# Engineering an Antibody Fv Against an FeS Cluster Biogenesis Protein

The target is an FeS cluster biogenesis domain-containing protein from Paenibacillaceae.

Target sequence, whose residues carry no prefix: MRITFKTAAVEALKPYLEDGKGILKLVYDTEGCGCVVNGVSALHIVGQASPGDVIGEGDPFPFLYEERYEVFFEPELKLDYNPARQAFILASDSQIYSHDLRFFPQGTATF

Starting Fv, with heavy (H:) and light (L:) chains each numbered sequentially: VH: QVQLVQSGAEVKKPGASVKVSCKAFGYKYHFYFIHWVRQAPGQGLEWVGWIGGSGVMSNYAQKFQGRVTMTRDTSISTAYMELSRLRSDDTAVYYCARLVFYFFSPDIWGQGTMVTVSS VL: DIQMTQSPSSVSASVGDRVTIACRASESIRERLNWYQQRPGKAPQLLIYAGDIRQSGVPSRFSGSGSGTDFTLTINSLQPEDFATYYCQQYRWMRSTFGGGTKLEIK

Backbone model:
């Protein structure tokens, strides 16, 4: 899985990544719907890899994702950021996965 | 000043392993990626891999996958590259380098470590 | 892994000459390309990063150009200290490949 980060996304993520403080992870969350096919994508900053995580090919950032959920993504993705809306945009050349990709800069959301 | 100091030359037999160290001085070690490159005598440069600032992430050239392990000990500002099941074509000078973030721009190089594999 | 083809493998030139060294990638690397100079017995030194940006302290006679798959290092008005081996390196996707190198020799 490859992700190209556009300039706005690079600048938005840089404070969390450049000091070695965190690792970017693309998460596919299935808890909201209770089924794998209707999972919701999100970005997390994590401190370590979990079992089943693999390294994605990022440009310019490396990132983690769960190998079991790779099938739900196209092989080449783009991440953008809208500063006015403070929202990440995950897309491919053929579709938009999210106009407002959820971002968890301090790890997984607590319930 | 800022520098990387590598462990001394090693002579190994085929089938053995080697572990090269790279100790950082004069900067906050855990914020930089460490990149490893080798050069066989009279040959070009070859990328081996990198290890991330925290030591959690690493990435290896496909040629070395399954034979190389990169680790860090942040308490002593040292990175390690271990290459197993050595063969004669692993004879090379092994360099470590500090990467300036995301431009893959090495600004400081170690002095190199000669590893000789001979029967 | 992305393959890098560097040419020529060697070149003979005189002081004051202009030299051009080329690298071609097997797929687009955008501008994710570095150029290095290496003197015998020394570690490589970065000259150019991101395709065309000179590293601090590198003389202006060194210039990089290109994007996508085709890249060029140009050395204008060669100096005696420029006789060395030069390498390109791609780094897209946080993975790296070096070109085969170009040895620049005095004529």
């Amino acid at each position: 899985m490859r992700i190209t980060f556009k300039t706005a996304a690079v600048e938005a993520l840089k404070p969390y990544l450049e000091d070695g403080k965190g690792i970017l992870k693309l998460v596919y969350d299935t808890e909201g719907c209770g089924c794998v096919v209707n999972g919701v994508s999100a970005l997390h900053i994590v401190g370590q890899a979990s079992p089943g995580d693999v390294i994605g090919e990022g440009d310019p950032f490396p990132f983690l994702y769960e190998e079991r959920y790779e099938v739900f993504f196209e092989p080449e993705l783009k991440l953008d950021y809208n500063p006015a809306r403070q929202a990440f945009i995950l897309a491919s050349d053929s579709q938009i996965y999210s106009h407002d990709l959820r971002f968890f800069p301090q790890g997984t959301a607590t319930f | 000043q800022v520098q990387l100091v590598q462990s001394g030359a090693e002579v190994k037999k085929p089938g053995a392993s080697v572990k090269v160290s790279c100790k950082a001085f004069g900067y906050k070690y855990h914020f930089y990626f460490i990149h490893w490159v080798r050069q066989a005598p009279g040959q070009g440069l070859e990328w081996v891999g990198w290890i991330g600032g925290s030591g959690v992430m690493s990435n290896y050239a496909q040629k070395f996958q399954g034979r190389v392990t990169m680790t860090r000990d942040t308490s002593i500002s040292t990175a390690y590259m271990e290459l197993s099941r050595l063969r004669s074509d692993d004879t090379a000078v092994y360099y470590c380098a500090r990467l300036v973030f995301y431009f893959f721009s090495p600004d400081i190089w170690g002095q190199g470590t000669m590893v000789t594999v001979s029967s | 892994d992305i393959q890098m083809t560097q040419s020529p493998s060697s070149v003979s030139a005189s002081v004051g000459d202009r030299v051009t060294i080329a690298c071609r990638a097997s797929e687009s690397i955008r501008e994710r390309l570095n150029w290095y100079q290496q003197r015998p017995g020394k570690a490589p030194q970065l000259l150019i990063y991101a395709g065309d940006i000179r590293q601090s302290g590198v003389p202006s006679r060194f210039s990089g150009s290109g994007s996508g798959t085709d890249f060029t290092l140009t050395i204008n008005s060669l100096q005696p200290e420029d006789f060395a081996t030069y390498y390109c390196q791609q780094y897209r996707w946080m993975r790296s490949t070096f070109g085969g190198g170009t040895k620049l020799e005095i004529k």

Every structure and binding outcome below comes from computation, and none has been measured.

## The CDR-L3 loop

The first mutant carries L:M94F, replacing a methionine that rests against P60 and P62 in a target loop. It comes out far ahead of the starting design in the prediction and becomes the running best. The phenylalanine keeps P62 but gives up P60, while H:F31 gains K21 and H:M57 loses F63. These contacts alone do not explain so large a gain, although a rigid aromatic ring may sit against proline better than a flexible chain does.

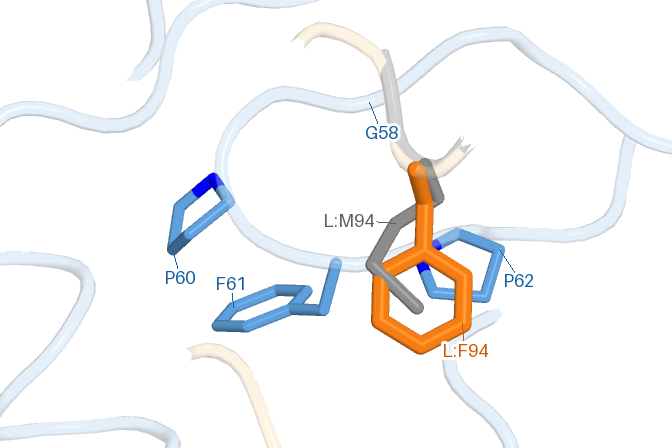
L:M94F beside G58, P60, F61 and P62, with the old side chain in gray, the new one in orange and target residues in blue. Only one of the repeated predictions is pictured each time, with dashes for its possible hydrogen bonds; the description keeps to bonds found in a majority of the models.

Next door, L:W93F alters a tryptophan that lies across the target strand residues R2, E57, G58 and D59. The mutation is predicted to be strongly deleterious and is dropped. The mutant cannot be placed reliably on the target, so its contacts are unknown. Phenylalanine is still aromatic, which suggests that this surface needs something particular to tryptophan, such as the breadth of its fused rings.

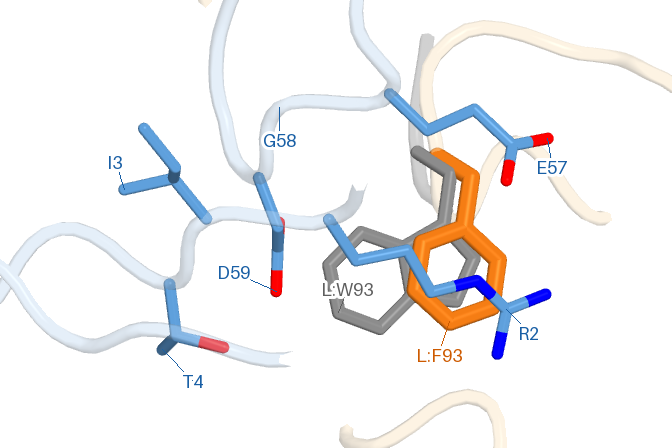
L:W93F laid onto the earlier design's pose, near R2, T4, E57, G58 and D59.

## CDR-H2 and the light chain loops

H:M57F+L:W93N changes the same tryptophan along with a CDR-H2 methionine that nestles among I23, I55, P62 and L64. The pair falls far behind the running best in the prediction, and no dependable binding geometry emerges. Loss of the tryptophan ring could be enough to account for this, but the effects of the two mutations cannot be separated.

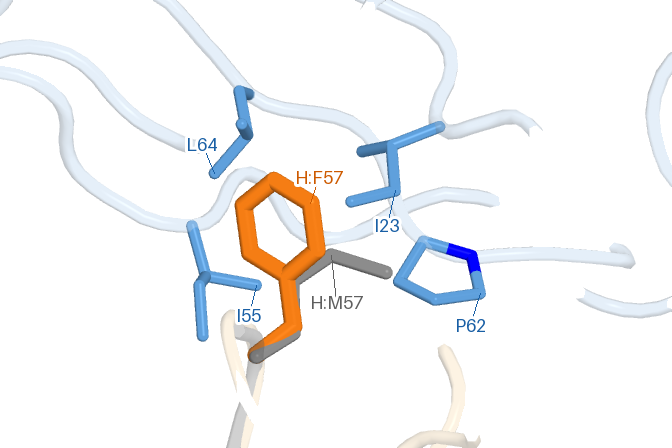
H:M57F, with the mutant laid onto the earlier design's pose, among I23, I55, P62 and L64.

H:M57L+H:S58M puts leucine into that hydrophobic patch and also replaces a serine that only grazes I55. This mutant is inferior by the score and is set aside. H:L57 reaches the same residues as the methionine it replaces, and H:M58 remains at the very edge of I55. The contacts therefore offer no clear explanation. Branched leucine may fit less comfortably, or the longer side chain at H:58 may bring a cost without burying useful surface.

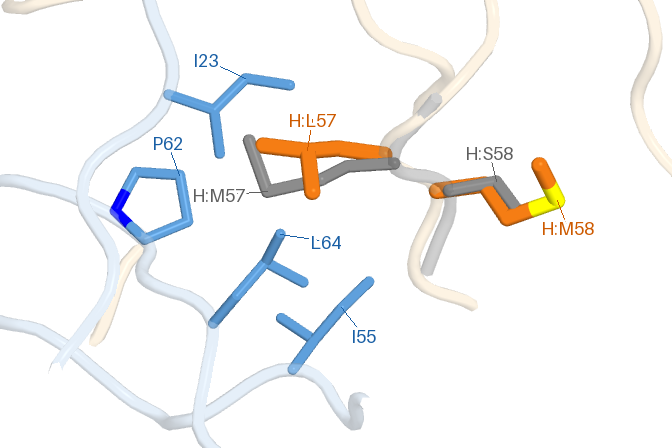
H:M57L+H:S58M beside I23, I55, P62 and L64.

L:R92D reverses the charge of a CDR-L3 arginine that lies against D59 and forms a salt bridge with it. The mutation is expected to reduce affinity sharply, and the arginine is retained. The prediction fails to settle on a trustworthy complex. A likely cause is that an attraction has become a repulsion, since the new carboxylate would face the carboxylate of D59.

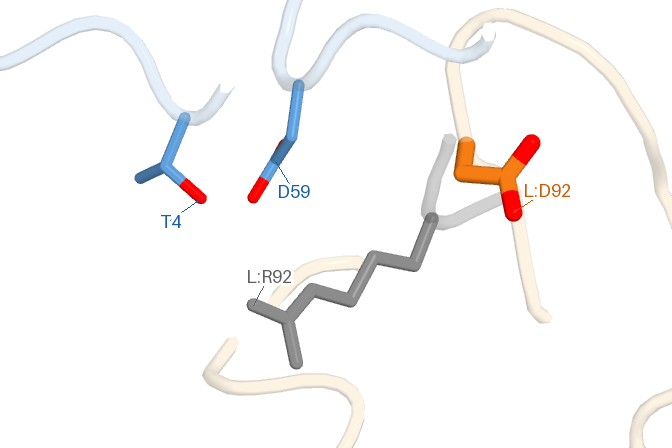
L:R92D laid onto the earlier design's pose, near T4 and D59.

H:M57F+L:R30S alters both the methionine in the hydrophobic patch and a CDR-L1 arginine that also pairs with D59. By the score, it is far inferior to the running best. H:F57 holds I23 and I55 but loses P62 and L64, and L:S30 makes no lasting contact with the target. Elsewhere, H:Y32 comes to touch D19. Poorer coverage of the patch and the missing salt bridge may both contribute, but this mutant cannot show which matters more.

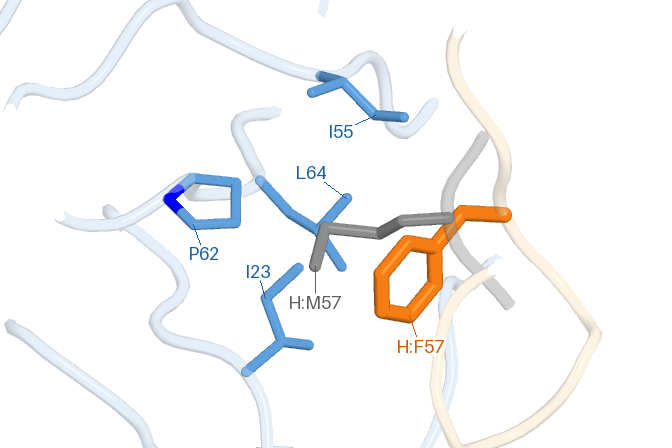
H:M57F beside I23, I55, P62 and L64.

L:R92N returns to the CDR-L3 arginine that bridges to D59, this time with a neutral amide. The prediction puts it far behind the running best, and its position on the target is unresolved. Repulsion thus cannot be the whole explanation at L:92. Asparagine and aspartate both lack the length and positive charge of arginine, and that shared loss probably matters most.

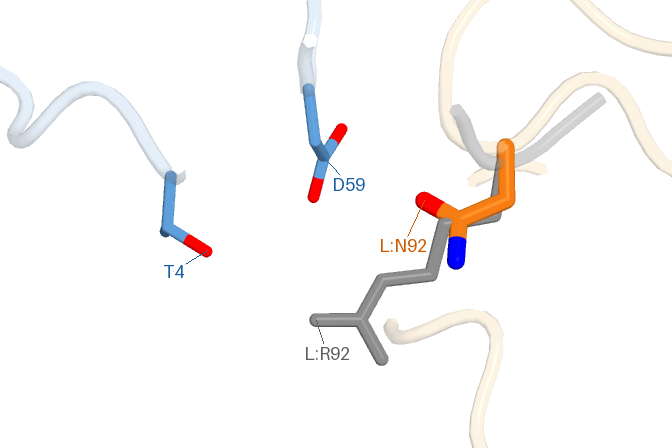
L:R92N laid onto the earlier design's pose, near T4 and D59.

With L:W93H, a smaller and more polar ring replaces the tryptophan spanning R2 and E57 to D59. A large reduction in affinity is expected, so the tryptophan stays. The Fv adopts a different pose, in which the histidine merely brushes E57. Taken with L:W93F, this suggests that aromatic character is insufficient here and that the broad indole helps to hold the binder in place.

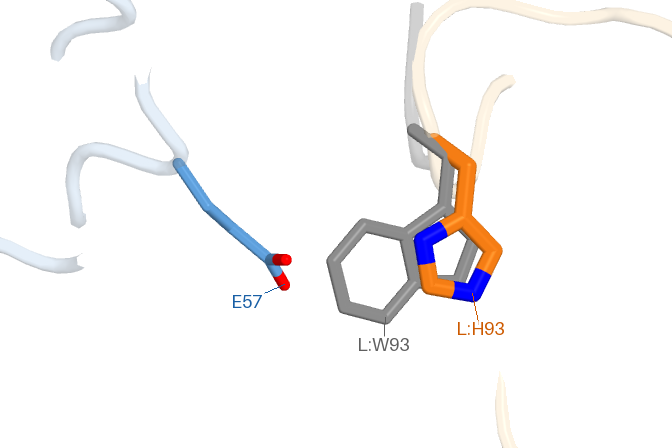
L:W93H near E57, with the old binder laid onto the new pose.

## Around target residues I23 and D59

H:G52Y adds a large side chain to CDR-H2, at a glycine with no persistent target contact. It is predicted to be deleterious and is not kept. The tyrosine hydrogen-bonds to the backbone of G22 and leans on I23, and new packing appears between H:Y32 and D19, L:R32 and D59, and L:F94 and F61. However, H:V56 loses I23 and Q48, and H:F31 loses K21. The tyrosine may be displacing a well-seated neighbor, which shows why new contacts must be weighed against those they disturb.

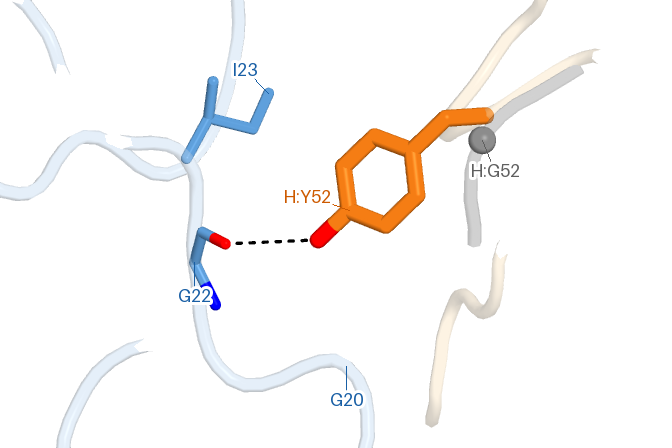
H:G52Y beside G20, G22 and I23.

L:R32N replaces another CDR-L1 arginine that forms a salt bridge with D59. This mutant comes out behind the running best in the prediction, though less severely than the L:92 mutants. The asparagine still hydrogen-bonds to D59, and L:R92 gains a hydrogen bond to T4. Neutral hydrogen bonds apparently make up only part of what the charged pair provides.

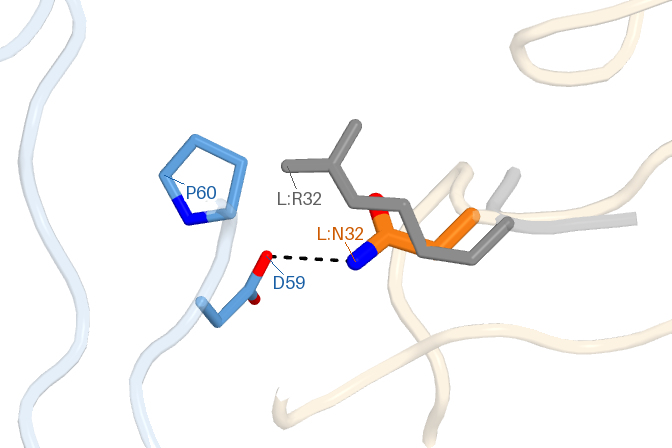
L:R32N beside D59 and P60.

## The target helix and the loop after it

H:Y102W+L:R92K makes two conservative substitutions. The CDR-H3 tyrosine touches P60 and the helix residue K14, to which it also hydrogen-bonds, while the arginine pairs with D59. Together they are predicted to be strongly deleterious, and neither is carried forward.

H:W102 contacts K14, E18 and F61 without the hydrogen bond. L:K92 still touches D59 but forms no salt bridge, and the bridge from L:E27 to R2 also disappears. A new backbone hydrogen bond between H:F31 and G20 does not compensate, nor does added packing of L:R32 against D59 and L:F94 against F61. The lost polar interactions are a plausible cause, although the blame cannot be assigned to either mutation.

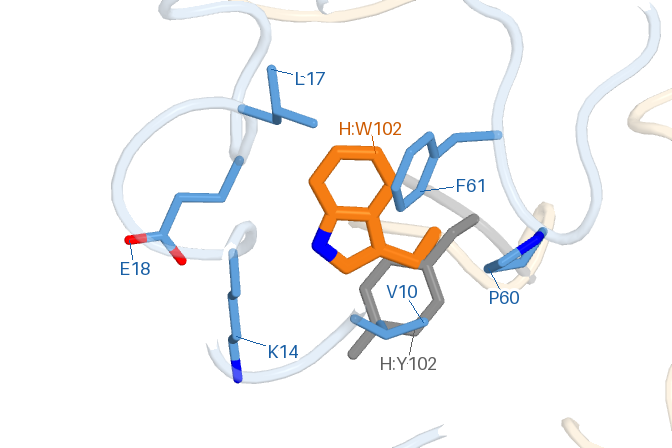
H:Y102W among V10, K14, L17, E18, P60 and F61.

H:F31Y+H:G53P acts on the target loop that follows the helix. The CDR-H1 phenylalanine lies along D19, G20 and K21, and the CDR-H2 glycine only just reaches G20. The pair is expected to enhance affinity, and it joins L:M94F in the new running best. H:Y31 now contacts only D19, while H:P53 settles against G20. Proline may stiffen CDR-H2 while supplying a small packing surface, and the tyrosine hydroxyl may suit the polar surroundings. Either mutation, or both, could be responsible.

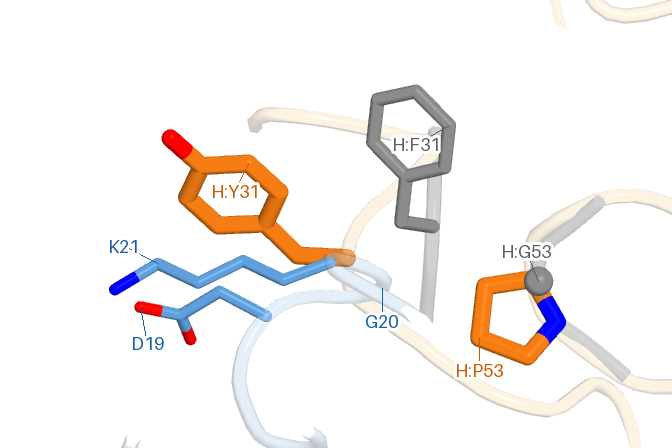
H:F31Y+H:G53P beside D19, G20 and K21.

## Nonpolar contacts of CDR-H2 and CDR-L3

H:V56G+L:W93G strips away two side chains: the valine that meets I23, Q48 and A49, and the tryptophan over R2 and E57 to D59. The mutant lands far behind the new running best in the prediction. No credible bound arrangement is found, perhaps because both chains lose packing surface at once while their loops become more flexible.

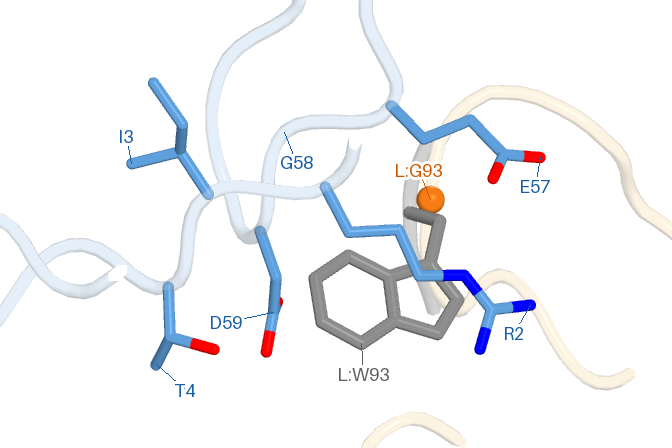
L:W93G, with the mutant laid onto the earlier design's pose, near R2, T4, E57, G58 and D59.

H:V56G alone removes the valine beside I23, Q48 and A49 and leaves the tryptophan intact. It is inferior by the score, though less so than the double mutant, and the valine is kept. The glycine retains only a faint contact with A49. The valine therefore seems to supply useful packing, while the heavier loss in the double mutant points to L:W93G.

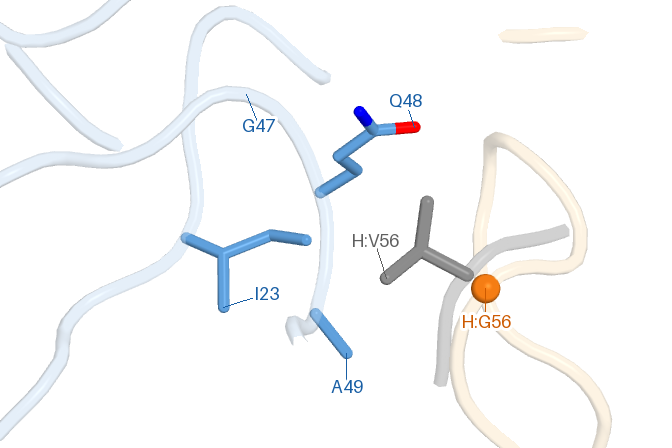
H:V56G beside I23, G47, Q48 and A49.

L:F94L replaces the phenylalanine that, in the running best, rests on P62 and shares a backbone hydrogen bond with G58. The mutation is predicted to be strongly deleterious. Leucine touches E57, G58, F61 and P62, but the hydrogen bond is gone and the pose shifts. H:W50 loses P62, H:V56 loses I23, and H:P53 moves from G20 to I23, while H:Y31 gains a backbone hydrogen bond to G20 and L:R32 presses against D59. Since methionine and leucine both trail phenylalanine by a wide margin, the aromatic ring probably seats this loop in a way that those aliphatic chains do not.

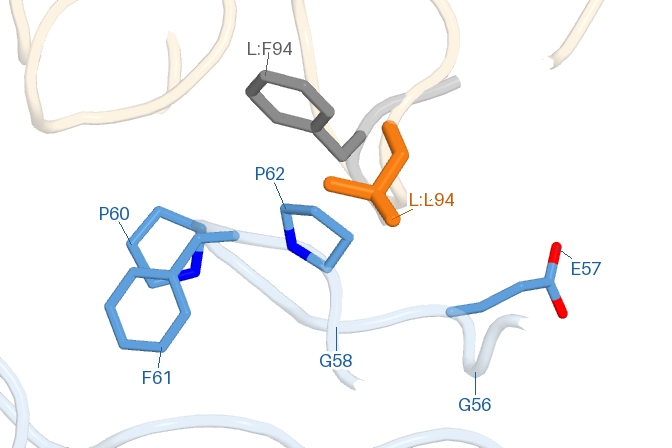
L:F94L among E57, G58, P60, F61 and P62.

## The whole interface

The overall best design carries L:M94F+H:F31Y+H:G53P. It comes out far ahead of the starting Fv in the prediction, and its interface is modelled with confidence.

Final sequence: VH: QVQLVQSGAEVKKPGASVKVSCKAFGYKYHYYFIHWVRQAPGQGLEWVGWIGPSGVMSNYAQKFQGRVTMTRDTSISTAYMELSRLRSDDTAVYYCARLVFYFFSPDIWGQGTMVTVSS VL: DIQMTQSPSSVSASVGDRVTIACRASESIRERLNWYQQRPGKAPQLLIYAGDIRQSGVPSRFSGSGSGTDFTLTINSLQPEDFATYYCQQYRWFRSTFGGGTKLEIK

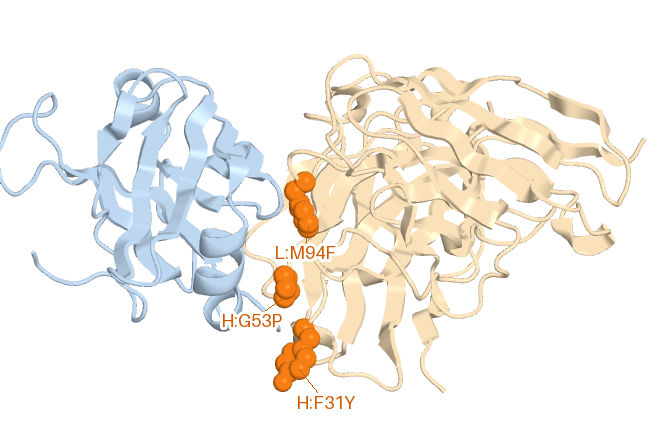
The final complex, with the target in pale blue, the binder in pale orange and the side chains from L:M94F, H:F31Y and H:G53P as orange spheres.

On the light chain, the predictions favor tryptophan at L:93 over R2 and the E57 to D59 strand, and phenylalanine at L:94 against P62. They also favor arginines around D59. The evidence is strongest for L:R92, clear for L:R32, and limited to a double mutant for L:R30. L:E27 complements the charge of R2 but is never varied.

On the heavy chain, the favored design places the nonpolar H:V56 and H:M57 around I23, with the methionine extending to I55, P62 and L64. H:Y31 and H:P53 are favored as a pair at D19 and G20. H:Y102, changed only in a double mutant, meets K14 and F61. The untested aromatics H:F33 and H:W50 lie against P62, and H:F101, also untested, against L17, E18 and F61.

The predictions argue against shrinking L:W93, using methionine or leucine at L:94, removing positive charge near D59, cutting H:V56 back to glycine, or putting a bulky tyrosine at H:52. Chemical similarity and extra contacts are both unreliable guides here, and the favored mutations leave the aromatic core and its salt bridges in place.